# Mutating a minibinder against a GRAM domain-containing protein

The target is a GRAM domain-containing protein from Elasmobranchii.

Target sequence: MAINRPGEPGNQSFLMFCDYVKLSFVDRNVTLEAFKGSRKGTVYLMPHQVVFLSKDLKKALRSFTMPFSLIKDCKIKRPKLRPGYIKGQIEAEPNGGWIGSTTFKLTFHNGGANEFGQLMLRIQAEEMKKHDLVTPDQVQNRDSGSQHGH

Starting binder: DEERARELYEAIRRGRTFEALKDEDEATARRLLEAAHRILVDEGIMSPEAAREMARFYMRHWREWVRENQ

Computed backbone of the complex, before any changes:
């Protein structure tokens, strides 16, 4: 996860978005004071990442960029009498403005946890699958060998 | 149809797109999605190109969504 990355989301880069979402960090070992509490905003599903933009003008942290490669154990929860949410583990990016790992929680106050979460998990799985299939030693360097081989 | 497209636009913003389209046939769903994404473009939320890609994304996943959530 990177915090306050400039220029995100770009206006041509998201597949889906959801308003009325709350971001919080539920780990007792959160070292960054700015992660405490919750903030309201918009979550964006992108081809390689999830981005949350805070609408909370009183907090310094406005954007939270969560690459799929750094998200682990992501689950969709739908409690009977409370808003649905998405919960998972997120690691810090190199030079992401913080260090360590934490548990994130995206709470969907107007519904949408199910649709957003299922599509998010599907796109994450598709990206990780493509990464496994496209390695430097498999296909792209075969152009000189394979095309001459007929 | 403009009123239905605006209702779908609001559903998109709330992450309830498939729920709003579940009873529509494919041709109607595609037409409503295109109209709703035009509203997103007119409000400056996304480019025309991004809106087309987002509509294709929803149409690609819509049938699988209905199958998996039955």
């Amino acid at each position: 996860m990177a915090i306050n990355r400039p220029g995100e989301p770009g206006n041509q880069s998201f597949l889906m978005f959801c308003d009325y979402v709350k971001l919080s960090f539920v780990d007792r070992n959160v070292t960054l004071e700015a992660f405490k509490g919750s903030r309201k905003g918009t979550v964006y599903l992108m081809p390689h990442q999830v981005v949350f933009l805070s609408k909370d003008l009183k907090k310094a942290l406005r954007s939270f960029t969560m690459p799929f490669s750094l998200i682990k154990d992501c689950k969709i929860k739908r409690p009977k009498l409370r808003p649905g949410y998405i919960k998972g583990q997120i690691e810090a990016e190199p030079n992401g403005g913080w260090i360590g790992s934490t548990t994130f929680k995206l709470t969907f106050h107007n519904g949408g946890a199910n649709e957003f979460g299922q599509l998010m998990l599907r796109i994450q799985a598709e990206e990780m699958k493509k990464h496994d299939l496209v390695t430097p030693d498999q296909v792209q360097n075969r152009d000189s060998g394979s095309q001459h081989g007929h | 149809d403009e009123e239905r497209a605006r209702e779908l636009y609001e559903a998109i913003r709330r992450g309830r797109t498939f729920e709003a389209l579940k009873d529509e046939d494919e041709a109607t769903a595609r037409r409503l999605l295109e109209a709703a994404h035009r509203i997103l473009v007119d409000e400056g939320i996304m480019s025309p190109e991004a809106a087309r890609e987002m509509a294709r994304f929803y149409m690609r996943h819509w049938r699988e969504w209905v199958r998996e959530n039955q």

All structures and binding outcomes here are computed predictions, and none has been measured in an assay.

## Round 1: Met46→Ile

Met46→Ile, in a binder loop, is predicted to favor binding and becomes the baseline. Methionine touches the target's Phe14, while isoleucine reaches both Phe14 and Phe17. A branched, less flexible hydrophobic side chain probably fits these rings better, enough to outweigh a lost hydrogen bond from binder Arg16 to the backbone of target Asn110.

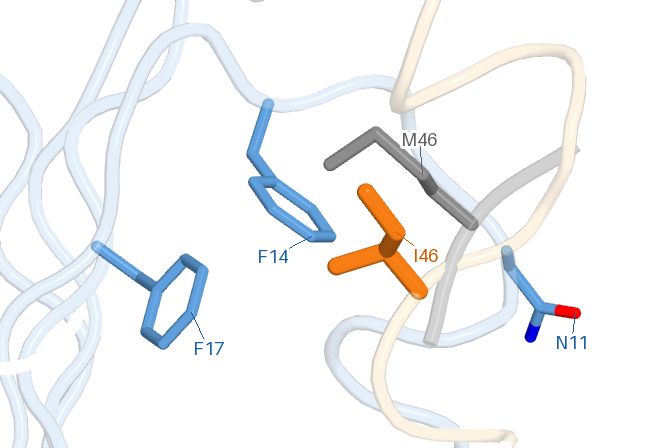
Met46→Ile near target Asn11, Phe14 and Phe17, with the old side chain in gray, the new one in orange and target residues in blue. Only one of the repeated predictions is pictured each time, with dashes for its possible hydrogen bonds; the text counts only contacts that most of the models share.

## Round 2: Ile12→Lys

In the model, Ile12→Lys appears to compromise binding badly, so Ile12 stays. This residue in the binder's first helix rests against target Phe17, whereas lysine only grazes Phe17 and Cys18. Binder Met54 loses Phe17 too, and new contacts elsewhere do not compensate. A charged side chain seems a poor cover for this aromatic ring.

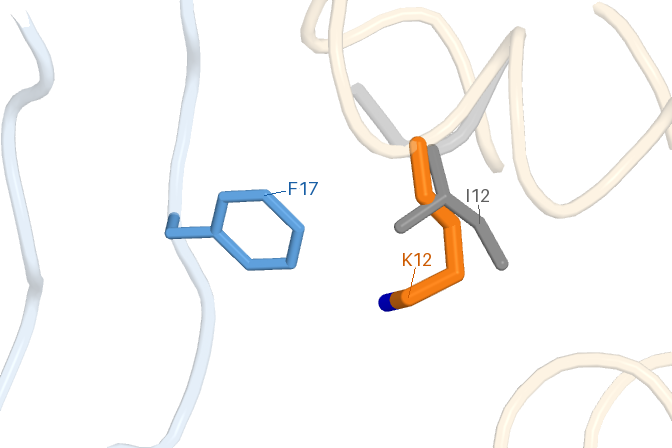
Ile12→Lys beside target Phe17.

## Round 3: Glu68→Val

With Glu68→Val, the predicted complex is about as tight as the baseline, and the mutation is not kept. Glu68, late in the binder's fourth helix, forms a salt bridge with target Arg122, while valine finds no steady partner. Binder Glu64 also loses its bridge to Arg122. These charge pairs apparently add little, perhaps because water competes for them.

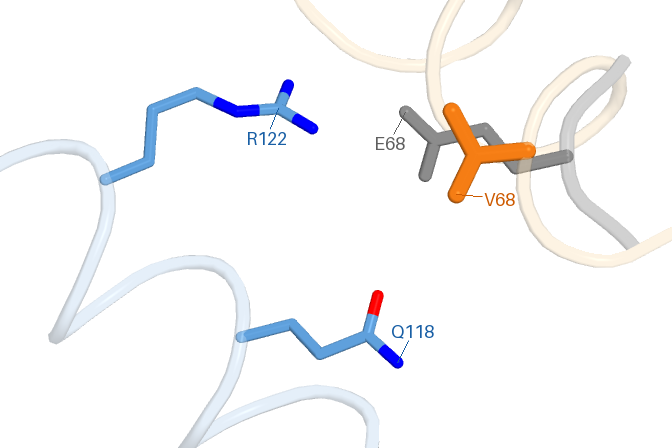
Glu68→Val near target Gln118 and Arg122.

## Round 4: Phe18→Leu

With Phe18→Leu, binding is expected to increase, and this variant becomes the baseline. Both residues, in the binder's second helix, lie against target Glu115 and Leu119 and hydrogen-bond to Glu115 through the backbone. The smaller leucine may let the binder settle more comfortably, and a salt bridge does appear between binder Arg60 and target Glu126. The local contacts alone do not explain the gain.

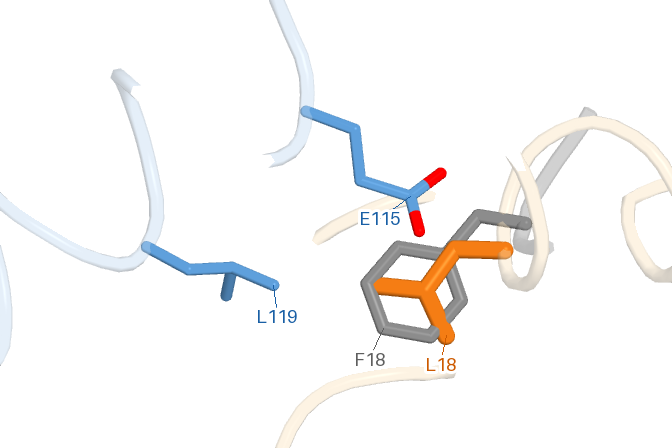
Phe18→Leu beside target Glu115 and Leu119.

## Round 5: Arg13→Tyr + Arg14→Leu

According to the prediction, Arg13→Tyr + Arg14→Leu makes the binder far worse at holding the target, and both are dropped. In the baseline's first helix, Arg13 lies against target Phe17 and holds Asp19 through a salt bridge and a backbone-to-backbone hydrogen bond. Arg14 touches target Asn110. The variant cannot be placed reliably on the target. Losing the charge pair may contribute, but the two mutations cannot be separated.

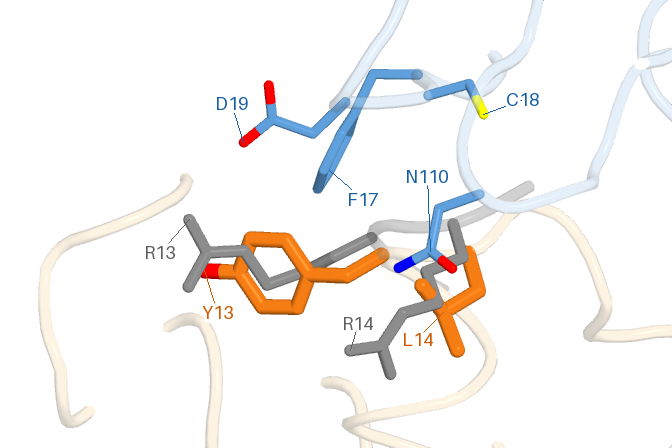
Arg13→Tyr + Arg14→Leu near target Phe17, Cys18, Asp19 and Asn110.

## Round 6: Met54→Trp + Glu68→Gln

Met54→Trp + Glu68→Gln is predicted to strongly disfavor binding, and the baseline stands. Met54, in the binder's fourth helix, nestles against target Phe14 and Phe17, and Glu68 pairs with target Arg122. No dependable complex emerges for the variant. Since position 68 tolerated valine, crowding by the rigid tryptophan is the likelier cause, though it is not tested alone.

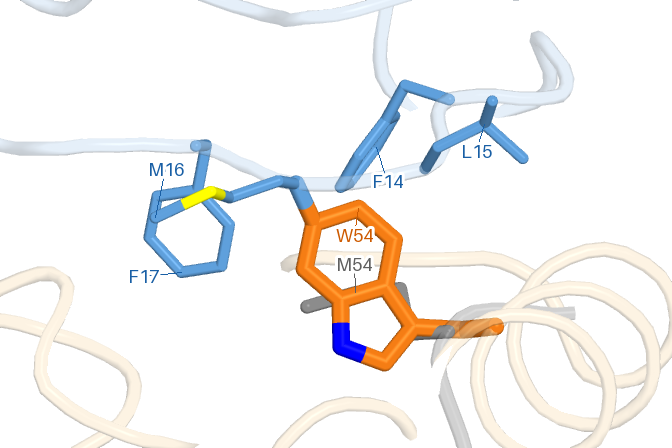
Met54→Trp beside target Phe14, Leu15, Met16 and Phe17.

## Round 7: Phe57→Met

Computationally, Phe57→Met appears to compromise binding severely, so Phe57 is retained. From the binder's fourth helix, its ring fills a hydrophobic pocket formed by target Leu15, Met16, Leu45, Leu119 and Ile123, where strands meet a helix. With methionine, the binding arrangement becomes uncertain. Being hydrophobic is evidently not enough here, and the pocket probably needs the ring's breadth and rigidity.

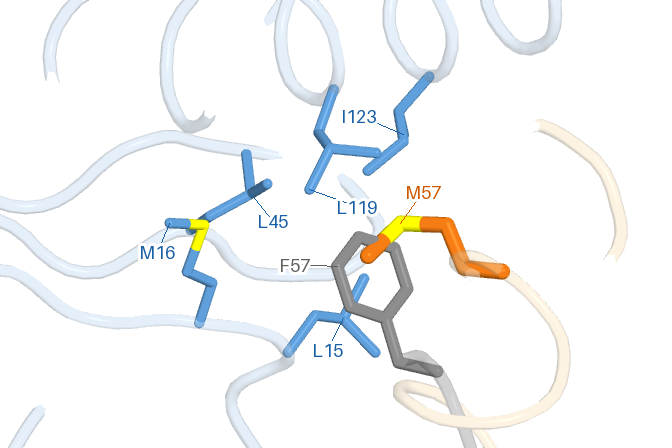
Phe57→Met among target Leu15, Met16, Leu45, Leu119 and Ile123.

## Round 8: Arg13→Glu

The modelled complex with Arg13→Glu is likely looser than the baseline, and the mutation is discarded. Glutamate preserves the contact with target Phe17 and the backbone hydrogen bond to Asp19, but replaces the salt bridge with a negative charge next to that aspartate. Binder Ile45 also slips off Phe17. The result suggests that charge matters here even when the backbone pairing survives.

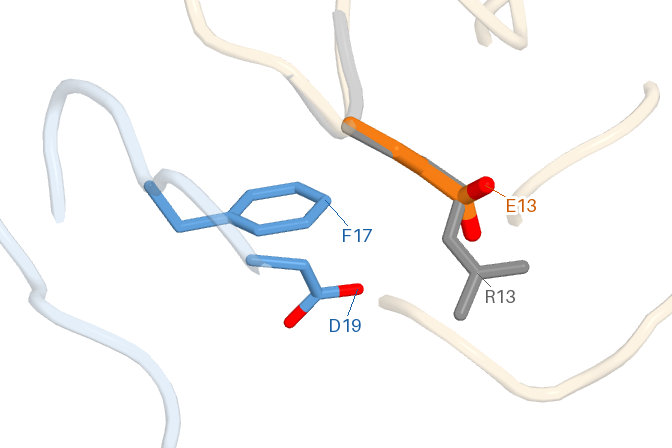
Arg13→Glu beside target Phe17 and Asp19.

## Round 9: Leu18→Lys + Glu53→Arg

With Leu18→Lys + Glu53→Arg, binding is expected to fall sharply, so neither is carried forward. Binder Leu18 covers target Leu119 and Glu115, whereas Glu53, in the fourth helix, only brushes target Ser13 and Phe14. The model finds no convincing placement for the variant. Lysine might seem a good partner for Glu115, but it would also put a charge against Leu119. That is a plausible cause, although Arg53 may share the blame.

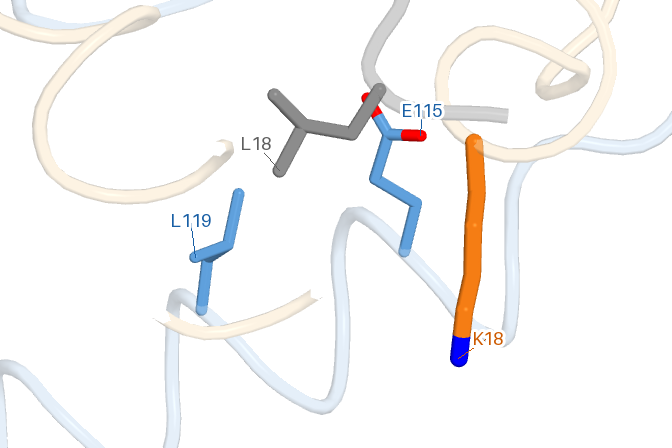
Leu18→Lys near target Glu115 and Leu119, with the variant laid onto the earlier design's pose.

## Round 10: Leu18→Ile + Tyr58→Arg

The prediction is that Leu18→Ile + Tyr58→Arg leaves the binder much worse at holding the target, and the pair is rejected. Tyr58, in the binder's fourth helix, lies against target Met16, and arginine would bring a charge to that nonpolar contact. Isoleucine keeps position 18 hydrophobic but branches closer to the backbone, which may suit the helix less well. Without a trustworthy complex, either could be responsible.

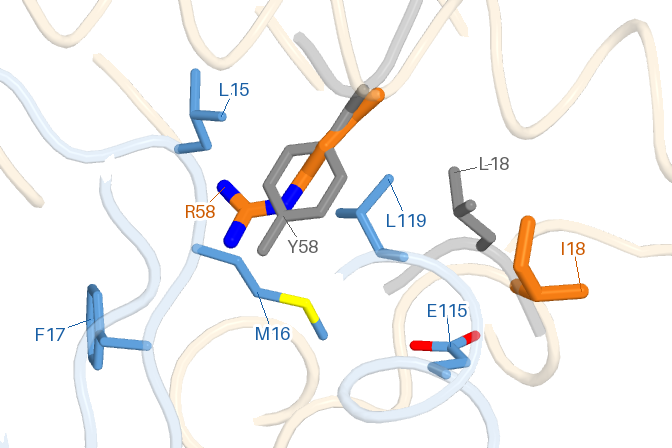
Leu18→Ile + Tyr58→Arg near target Leu15, Met16, Phe17, Glu115 and Leu119.

## Round 11: Leu18→His

Leu18→His is predicted to weigh heavily against binding, so leucine remains. This mutation alone is enough to leave the binder without a well-defined position on the target. Phenylalanine was accommodated here, so a ring as such is unlikely to be the problem. More probably, histidine's polar nitrogens are unwelcome against target Leu119.

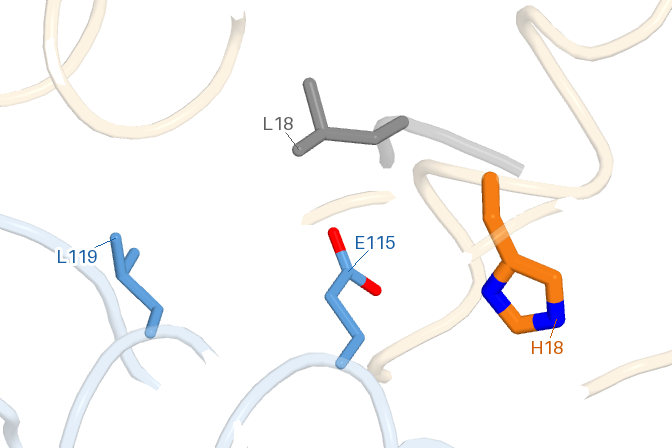
Leu18→His beside target Glu115 and Leu119.

## Round 12: Thr17→Ala + Glu64→Trp

In the model, Thr17→Ala + Glu64→Trp appears to boost binding, and both enter the baseline. Binder position 17, in the second helix, hydrogen-bonds to target Glu115 through its backbone, which alanine does just as threonine did. In the fourth helix, Trp64 gives up a salt bridge with target Arg122 and instead lies across Gln118 and Arg122. An indole ring suits these long side chains and can interact favorably with arginine's positive charge.

Nearby, binder His61 gains packing against Arg122, Trp65 hydrogen-bonds to Gln118, and Asn69 hydrogen-bonds to target Asn114. The new contacts cluster around Trp64, but this round cannot divide the credit.

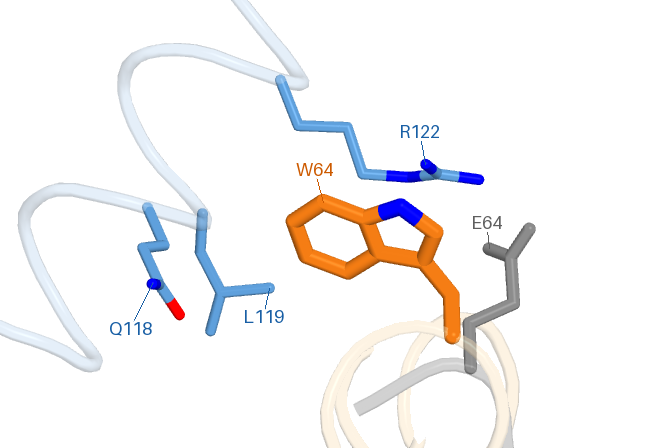
Glu64→Trp near target Gln118, Leu119 and Arg122.

## Round 13: Met54→Asn + Trp65→Ile

The predicted complex with Met54→Asn + Trp65→Ile is far looser than the baseline, and neither is kept. Asparagine puts a short polar group where methionine met target Phe14 and Phe17. Isoleucine removes the indole that rests on target Glu115 and hydrogen-bonds to Gln118. The variant has no reliable docked structure, and either loss could account for that.

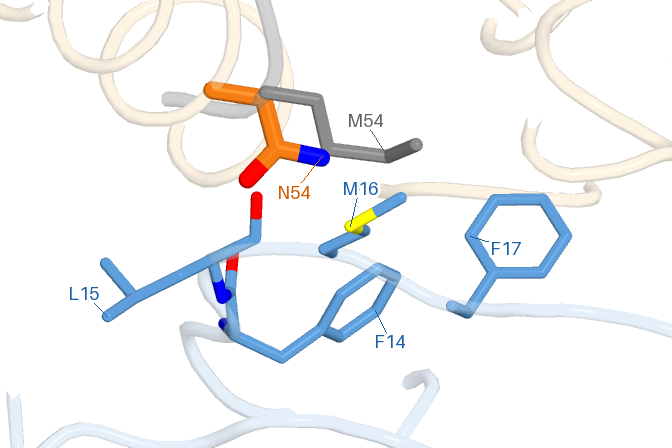
Met54→Asn beside target Phe14, Leu15, Met16 and Phe17.

## Round 14: Trp64→Ala

With Trp64→Ala, binding is expected to decrease, so tryptophan stays. Alanine hardly reaches target Arg122 and leaves Gln118 altogether. The hydrogen bond from binder Trp65 to Gln118 also goes, as does the contact between binder Ile46 and target Phe17. Because Ala17 is still present, this points to a real contribution from the Trp64 ring in the model.

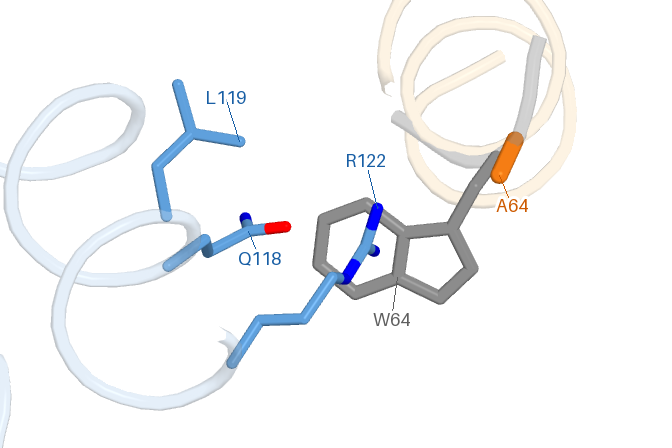
Trp64→Ala near target Gln118, Leu119 and Arg122.

## Round 15: Leu18→Asn + Trp64→Glu

By the model's account, Leu18→Asn + Trp64→Glu makes the binder far worse at holding the target, and the baseline is unchanged. The pair removes nonpolar cover from target Leu119 and the ring from Gln118 and Arg122, and the placement becomes doubtful. Earlier designs docked with Glu64, so the polar Asn18 is the stronger suspect, in line with the histidine result.

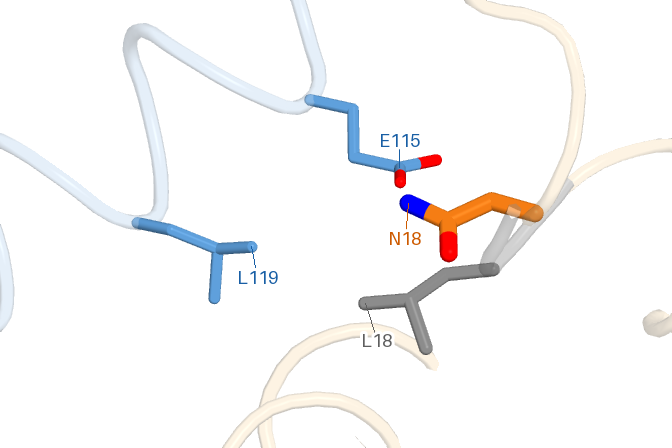
Leu18→Asn near target Glu115 and Leu119, with the variant laid onto the earlier design's pose.

## Round 16: Leu40→Arg

Leu40→Arg, in the binder's third helix, is predicted to disfavor binding and is set aside. Arginine still touches target Phe17, as leucine did, but the interface shifts. Binder Arg13 and Arg14 gain hydrogen bonds to target Tyr20 and Gly112, respectively, while binder Leu18 loses Leu119 and Glu19 loses its backbone bond to Glu115. Accommodating a long, charged residue may pull the second helix out of place.

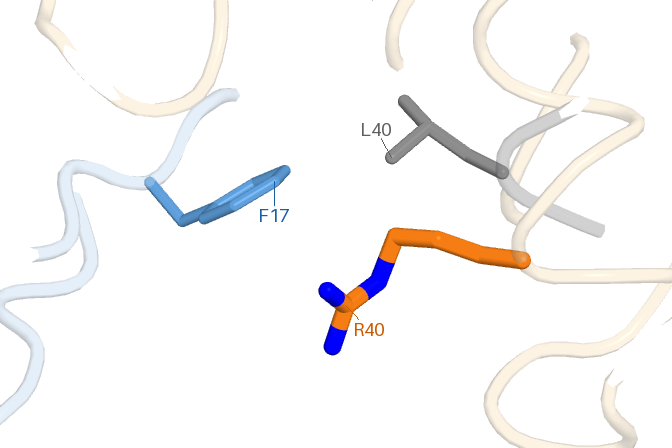
Leu40→Arg beside target Phe17.

## Round 17: Trp65→Lys

Computationally, Trp65→Lys appears to weaken binding, so Trp65 is retained. Lysine only skims target Asn114, Glu115 and Gln118, and forms no salt bridge with the glutamate. Hydrogen bonds also vanish from binder His61 to target Arg122 and from binder Asn69 to Asn114 and Gln118. The indole probably steadies this whole end of the fourth helix.

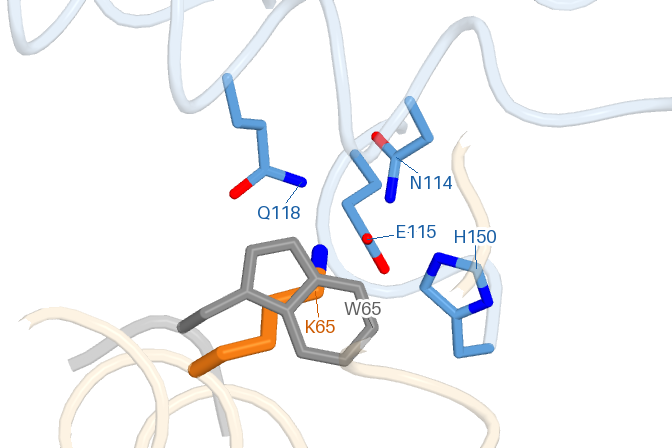
Trp65→Lys near target Asn114, Glu115, Gln118 and His150.

## Round 18: Ile12→Arg

The modelled complex with Ile12→Arg is likely much looser than the baseline, and isoleucine stays. Arginine keeps contact with target Phe17 and even adds a hydrogen bond to its backbone. However, binder Glu19 loses its bond to target Glu115, and binder Ala50 leaves Phe14. These changes hardly explain so large a drop, but together with the lysine result they suggest that a long, charged residue is costly here.

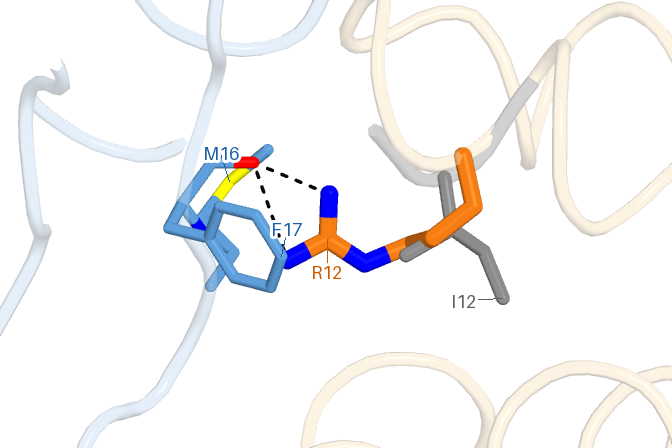
Ile12→Arg beside target Met16 and Phe17.

## Round 19: Trp64→Asp

With Trp64→Asp, binding is expected to decline, and the mutation is not adopted. Despite its opposite charge, the short aspartate makes only glancing contact with target Arg122. As with alanine, binder Trp65 loses its bond to Gln118 and Ile46 leaves Phe17. Binder Glu68 gains a salt bridge with Arg122 and Glu53 a hydrogen bond to target Ser13, but these apparently cannot replace the ring.

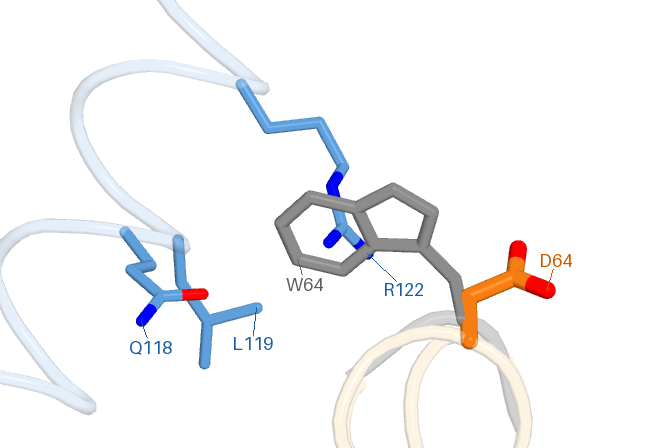
Trp64→Asp near target Gln118, Leu119 and Arg122.

## The best design

The best design comes from round 12 and carries Thr17→Ala + Phe18→Leu + Met46→Ile + Glu64→Trp. It is predicted to bind far better than the starting binder, with a confidently modelled interface.

Final sequence: DEERARELYEAIRRGRALEALKDEDEATARRLLEAAHRILVDEGIISPEAAREMARFYMRHWRWWVRENQ

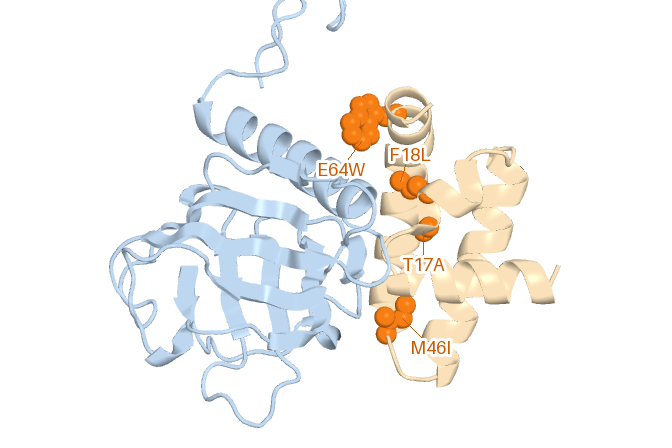
The final complex, with the target in pale blue, the binder in pale orange and side chains that differ from the start as orange spheres.

## What this target wants from a binder

The predictions favor close hydrophobic packing over the target's Phe14 and Phe17, supplied by binder Ile12, Leu40, Ile46 and Met54. Positive charges at 12 or 40 fare poorly even when they add hydrogen bonds. Methionine is the safest choice at 54, although its replacements were only tried alongside other mutations.

The pocket of target Leu15, Met16, Leu45, Leu119 and Ile123 favors phenylalanine at binder position 57 over flexible methionine. Nearby, position 18 does best with leucine against Leu119, and polar residues there are best avoided. The backbone of binder residues 17 to 19 hydrogen-bonds to target Glu115.

Along the target helix bearing Glu115, Gln118 and Arg122, the predictions favor tryptophans at binder positions 64 and 65, with His61 alongside, over small or charged replacements. Charge pairing is more selective: binder Arg13 is preferred to an acid opposite target Asp19, whereas the salt bridge from binder Glu68 to Arg122 appears dispensable.